# Reading a minibinder interface, one mutation at a time

The target is ADP-ribosyl cyclase/cyclic ADP-ribose hydrolase from Protea cynaroides, possibly a single domain of it: MLAPDWASSASSTFTTGTSSNDVFLNFRGEETRKNFTGLLQLFLKDKGIDVFIDSKNLWAGEAIGPALHRAIESSKISIPIFFEGYARSKWCLQELAQILLCHKSKGQMVLPIFFYVEPSHVQNQIGSFEEAFREHEKNFEPCIVNSWREALTVVGNLAGEVINKNK

The starting design is a minibinder of 79 residues: DRLLNEAIRRLGAITKKIEDPDLLPIVYVALPTLLFVAAELARGKSDEEKRRIFDDILAEAEEFVAYVRREERARRAAQ

Structure prediction before any mutation:
Amino acid sequence: MLAPDWASSASSTFTTGTSSNDVFLNFRGEETRKNFTGLLQLFLKDKGIDVFIDSKNLWAGEAIGPALHRAIESSKISIPIFFEGYARSKWCLQELAQILLCHKSKGQMVLPIFFYVEPSHVQNQIGSFEEAFREHEKNFEPCIVNSWREALTVVGNLAGEVINKNK
Amino acid sequence: DRLLNEAIRRLGAITKKIEDPDLLPIVYVALPTLLFVAAELARGKSDEEKRRIFDDILAEAEEFVAYVRREERARRAAQ
Repeated sequence: MLAPDWASSASSTFTTGTSSNDVFLNFRGEETRKNFTGLLQLFLKDKGIDVFIDSKNLWAGEAIGPALHRAIESSKISIPIFFEGYARSKWCLQELAQILLCHKSKGQMVLPIFFYVEPSHVQNQIGSFEEAFREHEKNFEPCIVNSWREALTVVGNLAGEVINKNK
Repeated sequence: DRLLNEAIRRLGAITKKIEDPDLLPIVYVALPTLLFVAAELARGKSDEEKRRIFDDILAEAEEFVAYVRREERARRAAQ
């Protein structure tokens, strides 16, 4: 066990078979800062914090919806990582909508990261977000697109960490 | 939370020496995020336990800064 004492370190960090996660990272490996997300994941893991990233485990023949719902619901904290290309990924948007549902229904903590994107662009779906939604409106039912917009608006208004080029 | 706010302020003091723009996301986002996550996971713990947790994270931040500055000096010496 490499985790420090505060992570409830005594062996419980590595209990097999648990579906529970400490942190769910809402991120897809697009052109943005894979190095940043990787370092964040390493920092968290180094402190014994159990991190889930939906990259491939939900594709292994399981129904995507139920397994994804369980991963998000079982997490103590969800961290959406917003970046310029975020809204191009329907998978990020689908996960964000589920994160919002868990936040509203169970009070799950959500800590958004605004990685070189203004919170107002997320909140109001402008800039690169606007372009992505023009495409989604062509390809998906209005109720689905509206649920994605609501998730961005609500989560984009939560307190979070911001980095931009001027800071 | 008083303890978390103090830890964030101390993190800022530790990392203010970092000028490399490639490290700004680590300094301003990843390390503070670690403190925020740790604070949420430590809800319900005593102040002494929380302080110990935050001190451990701050010690790691100090080691990170020391490492980065050693690497910068090594690069400059090799030029």

The site is a largely hydrophobic surface built from helices and strands. The target's helical residues F36, L40, F43 and L44 form one part, and its strand residues V23, I77, I113 and I163 form another, with the charged D46, K47 and E161 nearby. Helix 2 of the binder lies along this surface, while helix 3 approaches target D46 and K47.

All structures and binding effects described here are predicted by computer, and none has been measured in a lab. Each mutant is built from, and compared with, the best design up to that point, called the working design.

## Helices 2 and 3 across the site

What does I53→E do on binder helix 3? The mutant ranks about the same, so the starting design remains the working design. Neither isoleucine nor glutamate keeps a stable contact with the target here, which probably explains why such a different side chain matters so little.

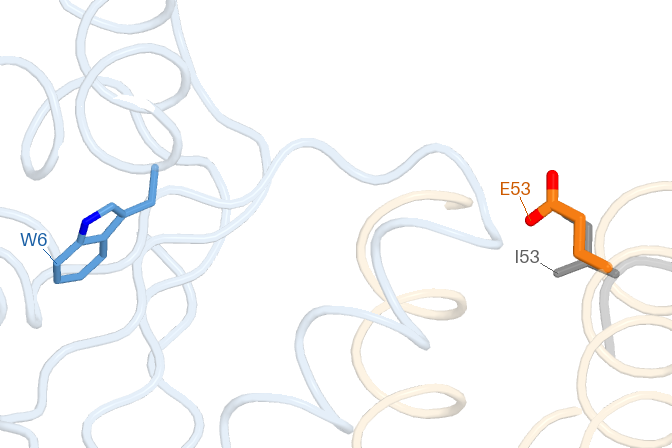
Binder mutation I53→E near target W6, with the old side chain in gray, the new one in orange and the target in blue. Throughout, dashed lines are the polar contacts of just the one model drawn; the text counts only contacts that most of the models share.

How does E40→T fare on helix 2? Predicted affinity falls sharply. Binder E40 rests against target I77 and M109, and with threonine the model cannot place the binder reliably. Glutamate has a flexible hydrocarbon stem beneath its charge, and the short, branched threonine may lack the reach to cover these nonpolar partners.

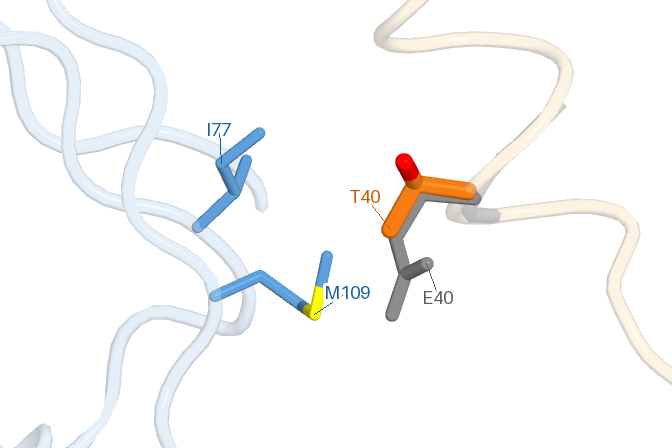
Binder mutation E40→T beside target I77 and M109.

What about P25→I, near the start of helix 2? This mutant comes out behind in the prediction. The proline touches target F36, F115 and Y116, whereas isoleucine keeps only F36. Farther away, the salt bridge from binder D56 to target K47 also disappears. At this stage, the compact proline ring seems to fit the aromatic cluster better.

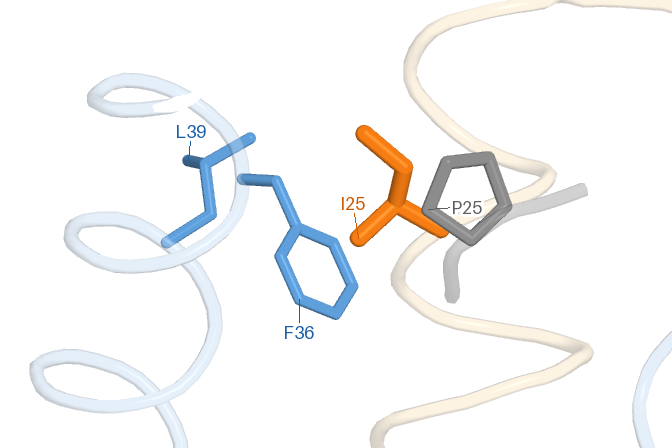
Binder mutation P25→I with target F36 and L39, the old binder laid onto the new pose.

What happens with L34→R, in the middle of the same helix? It is predicted to bind far worse. Binder L34 sits against target F43, L44 and K47, and the arginine mutant has no dependable bound position. A plausible reason is that it brings a long, positive side chain into an oily patch that already has a lysine beside it.

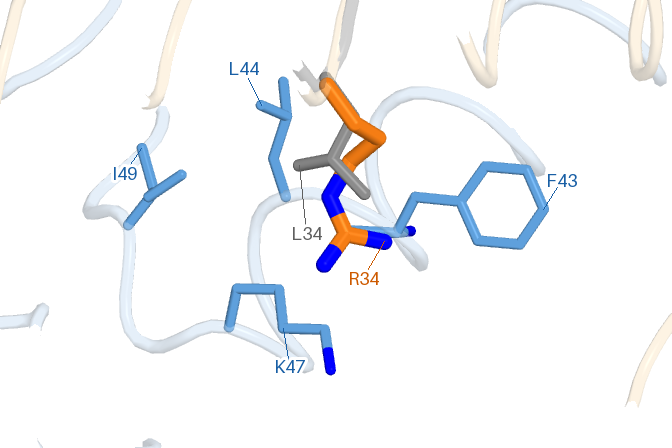
Binder mutation L34→R, laid onto the earlier design's pose, among target F43, L44, K47 and I49.

Back on helix 3, what does E60→S change? Predicted affinity rises greatly, and this mutant becomes the working design. Binder E60 makes a salt bridge with target K47, but it also lies close to the negative target D46. Serine hydrogen-bonds to K47 and carries no charge, so it likely relieves the repulsion while preserving a polar link. A salt bridge has to be judged together with the charges around it.

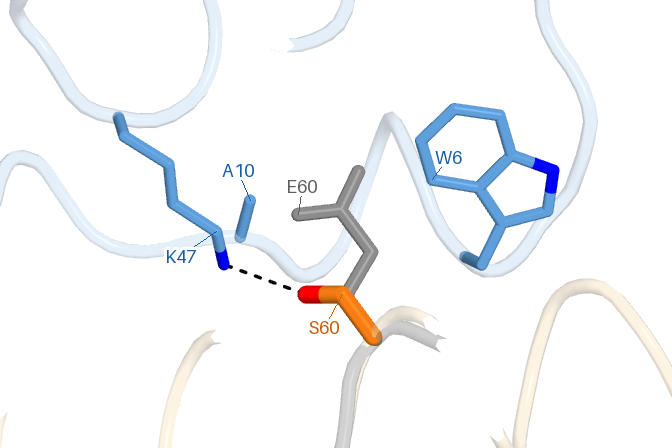
Binder mutation E60→S with target W6, A10 and K47, the old binder laid onto the new pose.

## The nonpolar face of helix 2

With S60 in place, how does V29→Q compare? It ranks far worse. Binder V29 contacts target F36, I113, E161 and I163, and glutamine retains only I163. The binder also shifts, and its P25 loses touch with target F36, F115 and Y116. A longer side chain ending in a polar amide appears poorly suited to this mostly hydrophobic spot.

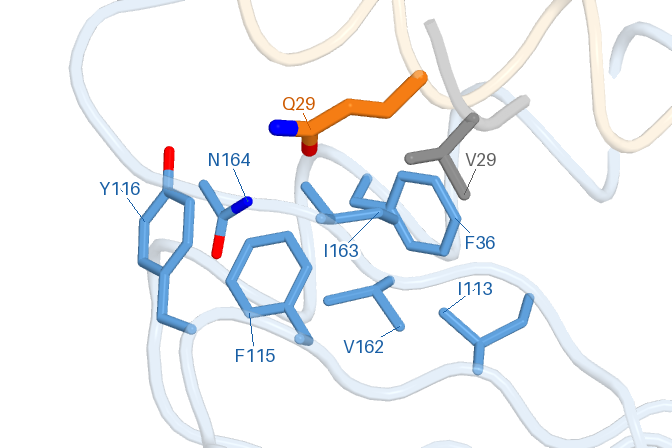
Binder mutation V29→Q among target residues including F36, I113, F115, Y116 and I163.

What does L41→T do toward the far end of the helix? The mutant is much less likely to bind, by the model. Leucine spans target D22, I49, K76 and I77, and with threonine the binder's placement becomes uncertain. The smaller, more polar residue probably cannot fill the same space against the two target isoleucines.

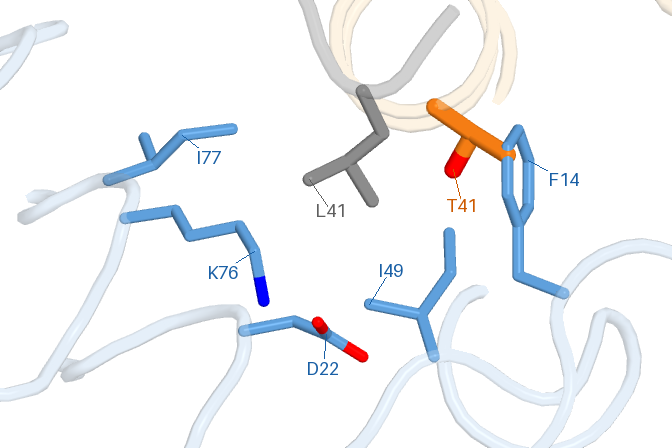
Binder mutation L41→T, laid onto the earlier design's pose, with target F14, D22, I49, K76 and I77.

And V37→F, one helical turn earlier? It comes out far behind in the prediction. Valine nestles against target L44, I49 and I77. Phenylalanine keeps I49 but trades the others for target D22, V23 and K76, and the binder moves, rearranging contacts as far away as its P25 and I26. Both side chains are hydrophobic, so the ring's bulk is the likely problem.

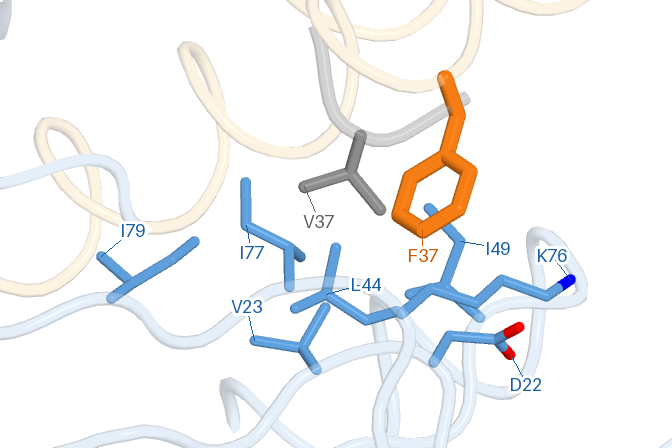
Binder mutation V37→F surrounded by target D22, V23, L44, I49, K76, I77 and I79.

Next door on the binder, how does F36→I turn out? It is predicted to bind better and joins S60 in the working design. The binder's phenylalanine touches target L111 and E161, while isoleucine touches only L111. Elsewhere, binder L23 and Y67 pick up target L2 and W6 respectively, and binder P25 loses target Y116. The smaller residue may let the binder settle more comfortably, though its own contacts do not explain the gain.

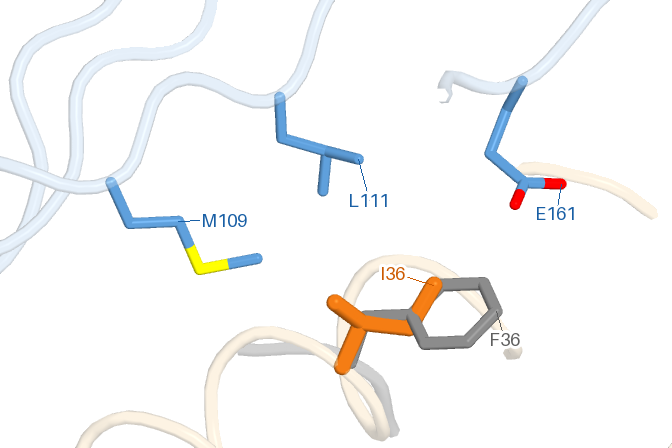
Binder mutation F36→I beside target M109, L111 and E161.

Returning to binder position 41, what comes of L41→Y? Predicted affinity drops steeply. In the working design, leucine fits among target F14, D22, I49, K76 and I77, but the model finds no convincing arrangement for the tyrosine mutant. Taken with the threonine result, this suggests a space matched to a medium-sized aliphatic side chain.

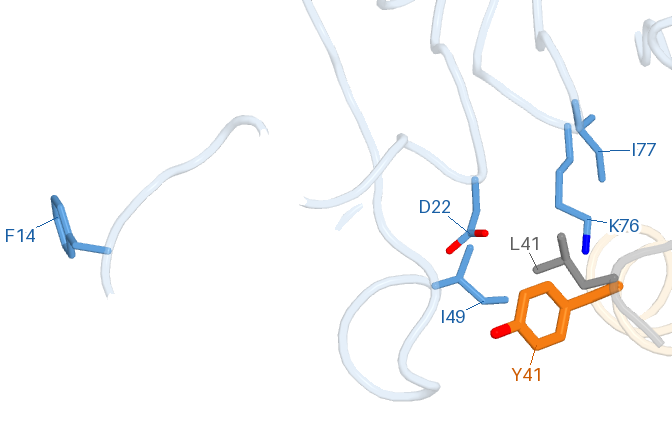
Binder mutation L41→Y among target F14, D22, I49, K76 and I77.

Where does A38→I land? It ranks far worse than the working design. Alanine touches target F14, whereas isoleucine meets target I49 instead, and the hydrogen bond from binder E63 to target S9 is lost. There may be room for little more than a methyl group here, so that extra bulk disturbs the fit with the target's N-terminal loop.

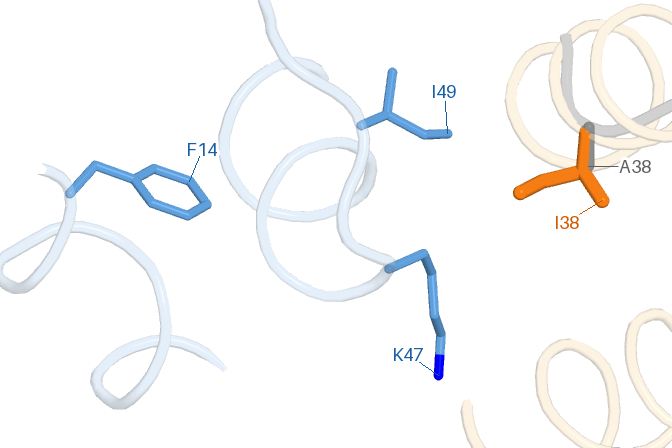
Binder mutation A38→I near target F14, K47 and I49.

## Beside the target's loops

What is the effect of P25→T on the current working design? Predicted affinity is essentially unchanged, and proline stays. By now, binder P25 only grazes target Y116, I163 and N164, and threonine does the same. The position probably has less to lose than it does in the starting design, where it sits against the aromatic cluster.

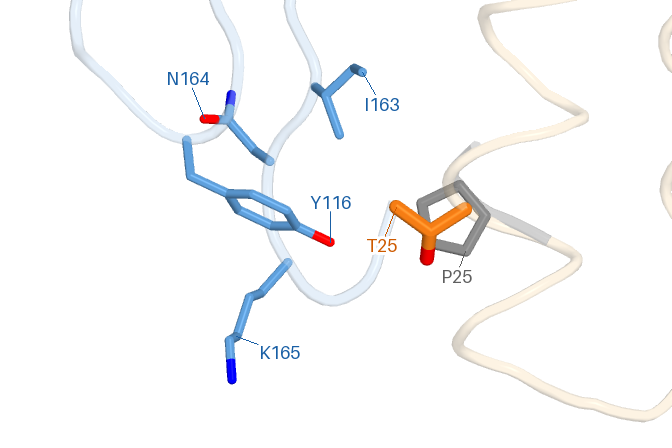
Binder mutation P25→T near target Y116, I163, N164 and K165.

What about a much larger residue, with P25→W? The mutant comes out about level in the prediction and is not kept. Tryptophan reaches target K165, N166 and K167, in place of proline's glancing contacts. Those polar residues end the target chain shown and may be mobile, which could be why touching them brings no clear benefit.

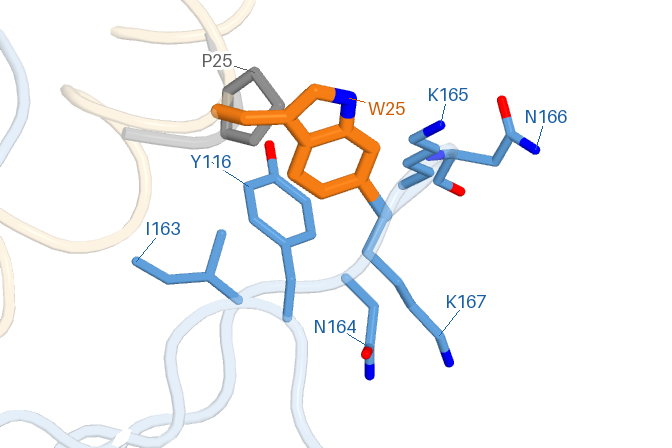
Binder mutation P25→W with target Y116 and the stretch from I163 to K167.

On helix 3, how does S60→N fare? It is predicted to bind worse. Serine at this stage hydrogen-bonds to target S8 and K47, while asparagine merely brushes target D46 and K47. Binder L23, E63 and F64 also lose their respective contacts with target L2, S9 and W6. Being neutral and polar is apparently not the whole story, and serine's short reach may be what positions its hydroxyl well.

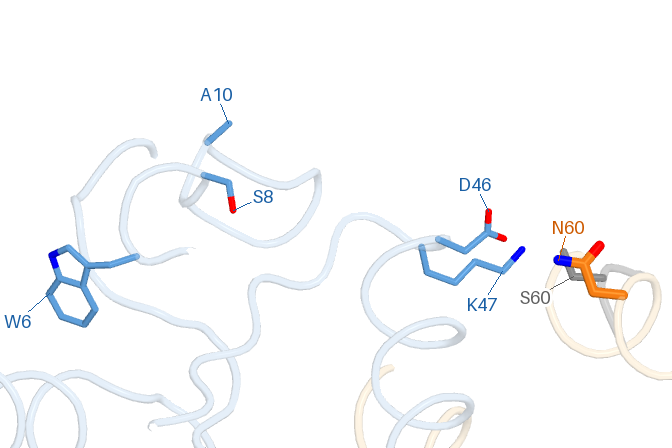
Binder mutation S60→N among target W6, S8, A10, D46 and K47.

## The middle of helix 2

What follows from P32→K? The mutant comes out ahead in the prediction, and K32 is carried forward with I36 and S60. Proline makes no lasting contact with the target, whereas lysine lies against target E161 and forms a salt bridge with it. Binder I26 also gains target F115, and binder V37 gains target V23. The charge pair is a likely contributor. Removing a proline from within a helix may help too, and this mutant cannot separate the two effects.

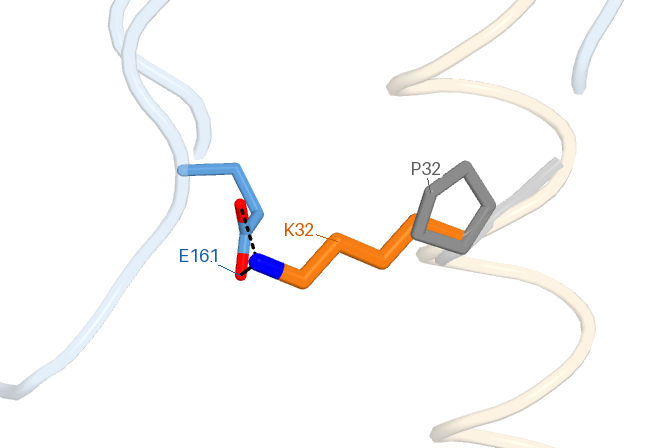
Binder mutation P32→K beside target E161.

How does V29→T compare with this new working design? It ranks about equally, so valine remains. Both residues contact target F36, E161 and I163. Threonine has nearly the same branched shape as valine, so the contrast with glutamine suggests that size and shape matter more here than a strictly nonpolar surface.

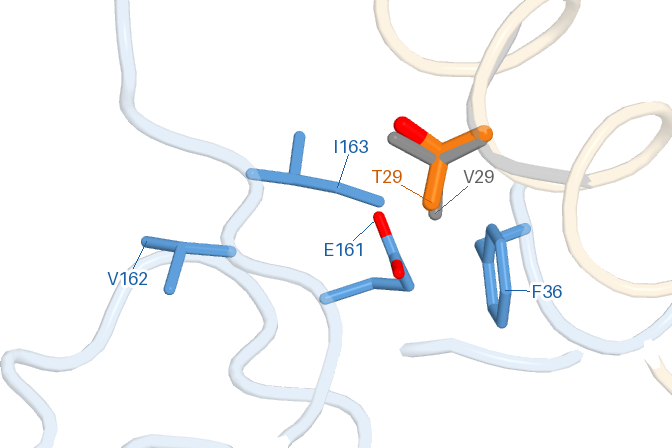
Binder mutation V29→T with target F36, E161, V162 and I163.

What does L31→Y do? The mutant is about as likely to bind, by the model, and leucine is retained. Either side chain leans on target F43. Binder D22 gains a hydrogen bond to the backbone of target N166, while helix 3 loses hydrogen bonds to target S8, T13 and the backbone of S9. There seems to be room for a ring, and the changes elsewhere may offset one another.

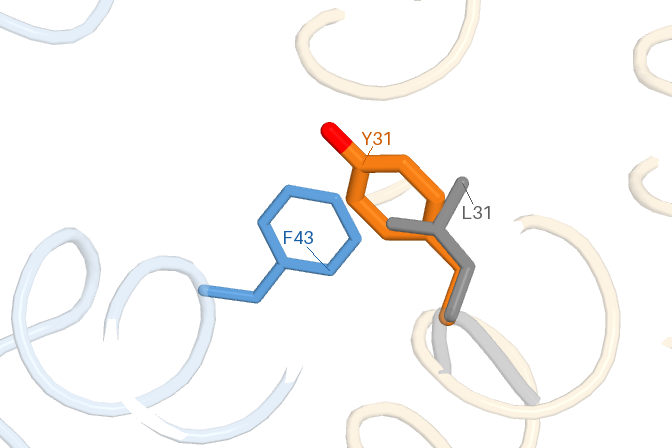
Binder mutation L31→Y beside target F43.

## What this target wants from a binder

The best design overall carries P32→K/F36→I/E60→S. It is predicted to bind far better than the starting design, and the model is confident about its interface.

Its sequence is: DRLLNEAIRRLGAITKKIEDPDLLPIVYVALKTLLIVAAELARGKSDEEKRRIFDDILASAEEFVAYVRREERARRAAQ

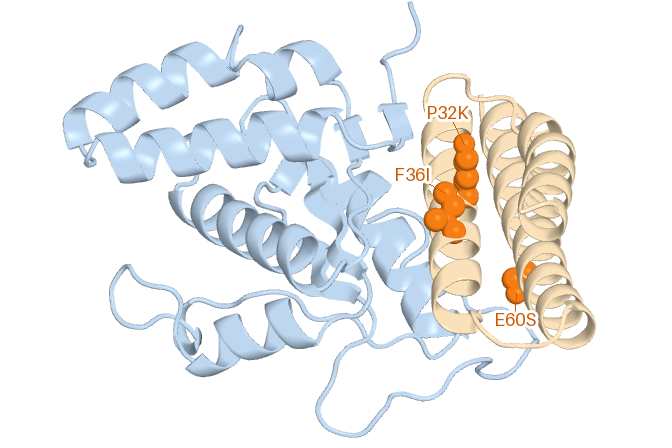
The whole final complex, with the target in pale blue, the binder in pale orange and the side chains that differ from the start as orange spheres.

The predictions favor a helix whose side chains closely match the target's hydrophobic surface in size. On the binder, that means leucine at 34 against target F43 and L44, valine at 37 and leucine at 41 against target I49 and I77, and a small alanine at 38 beside target F14. Binder position 29 suits a compact, branched valine or threonine, position 36 does better with isoleucine than phenylalanine, and position 40 seems to need the reach of glutamate toward target I77 and M109.

Around that core, the model prefers polar residues that suit their neighbors: a lysine at binder position 32 to pair with target E161, and a small, neutral serine at 60 to hydrogen-bond with target S8 and K47. Binder position 31 tolerates tyrosine, and position 25 accepts substitutions once it is only loosely engaged. Glutamate at 53 makes little difference in the starting design, but that may not carry over to the final one, where binder I53 touches target T13 and F14.

The predictions argue against arginine or glutamine at the core positions tested, extra bulk at binder positions 37, 38 and 41, shortening 40 or 41 to threonine, and a negative charge next to target D46.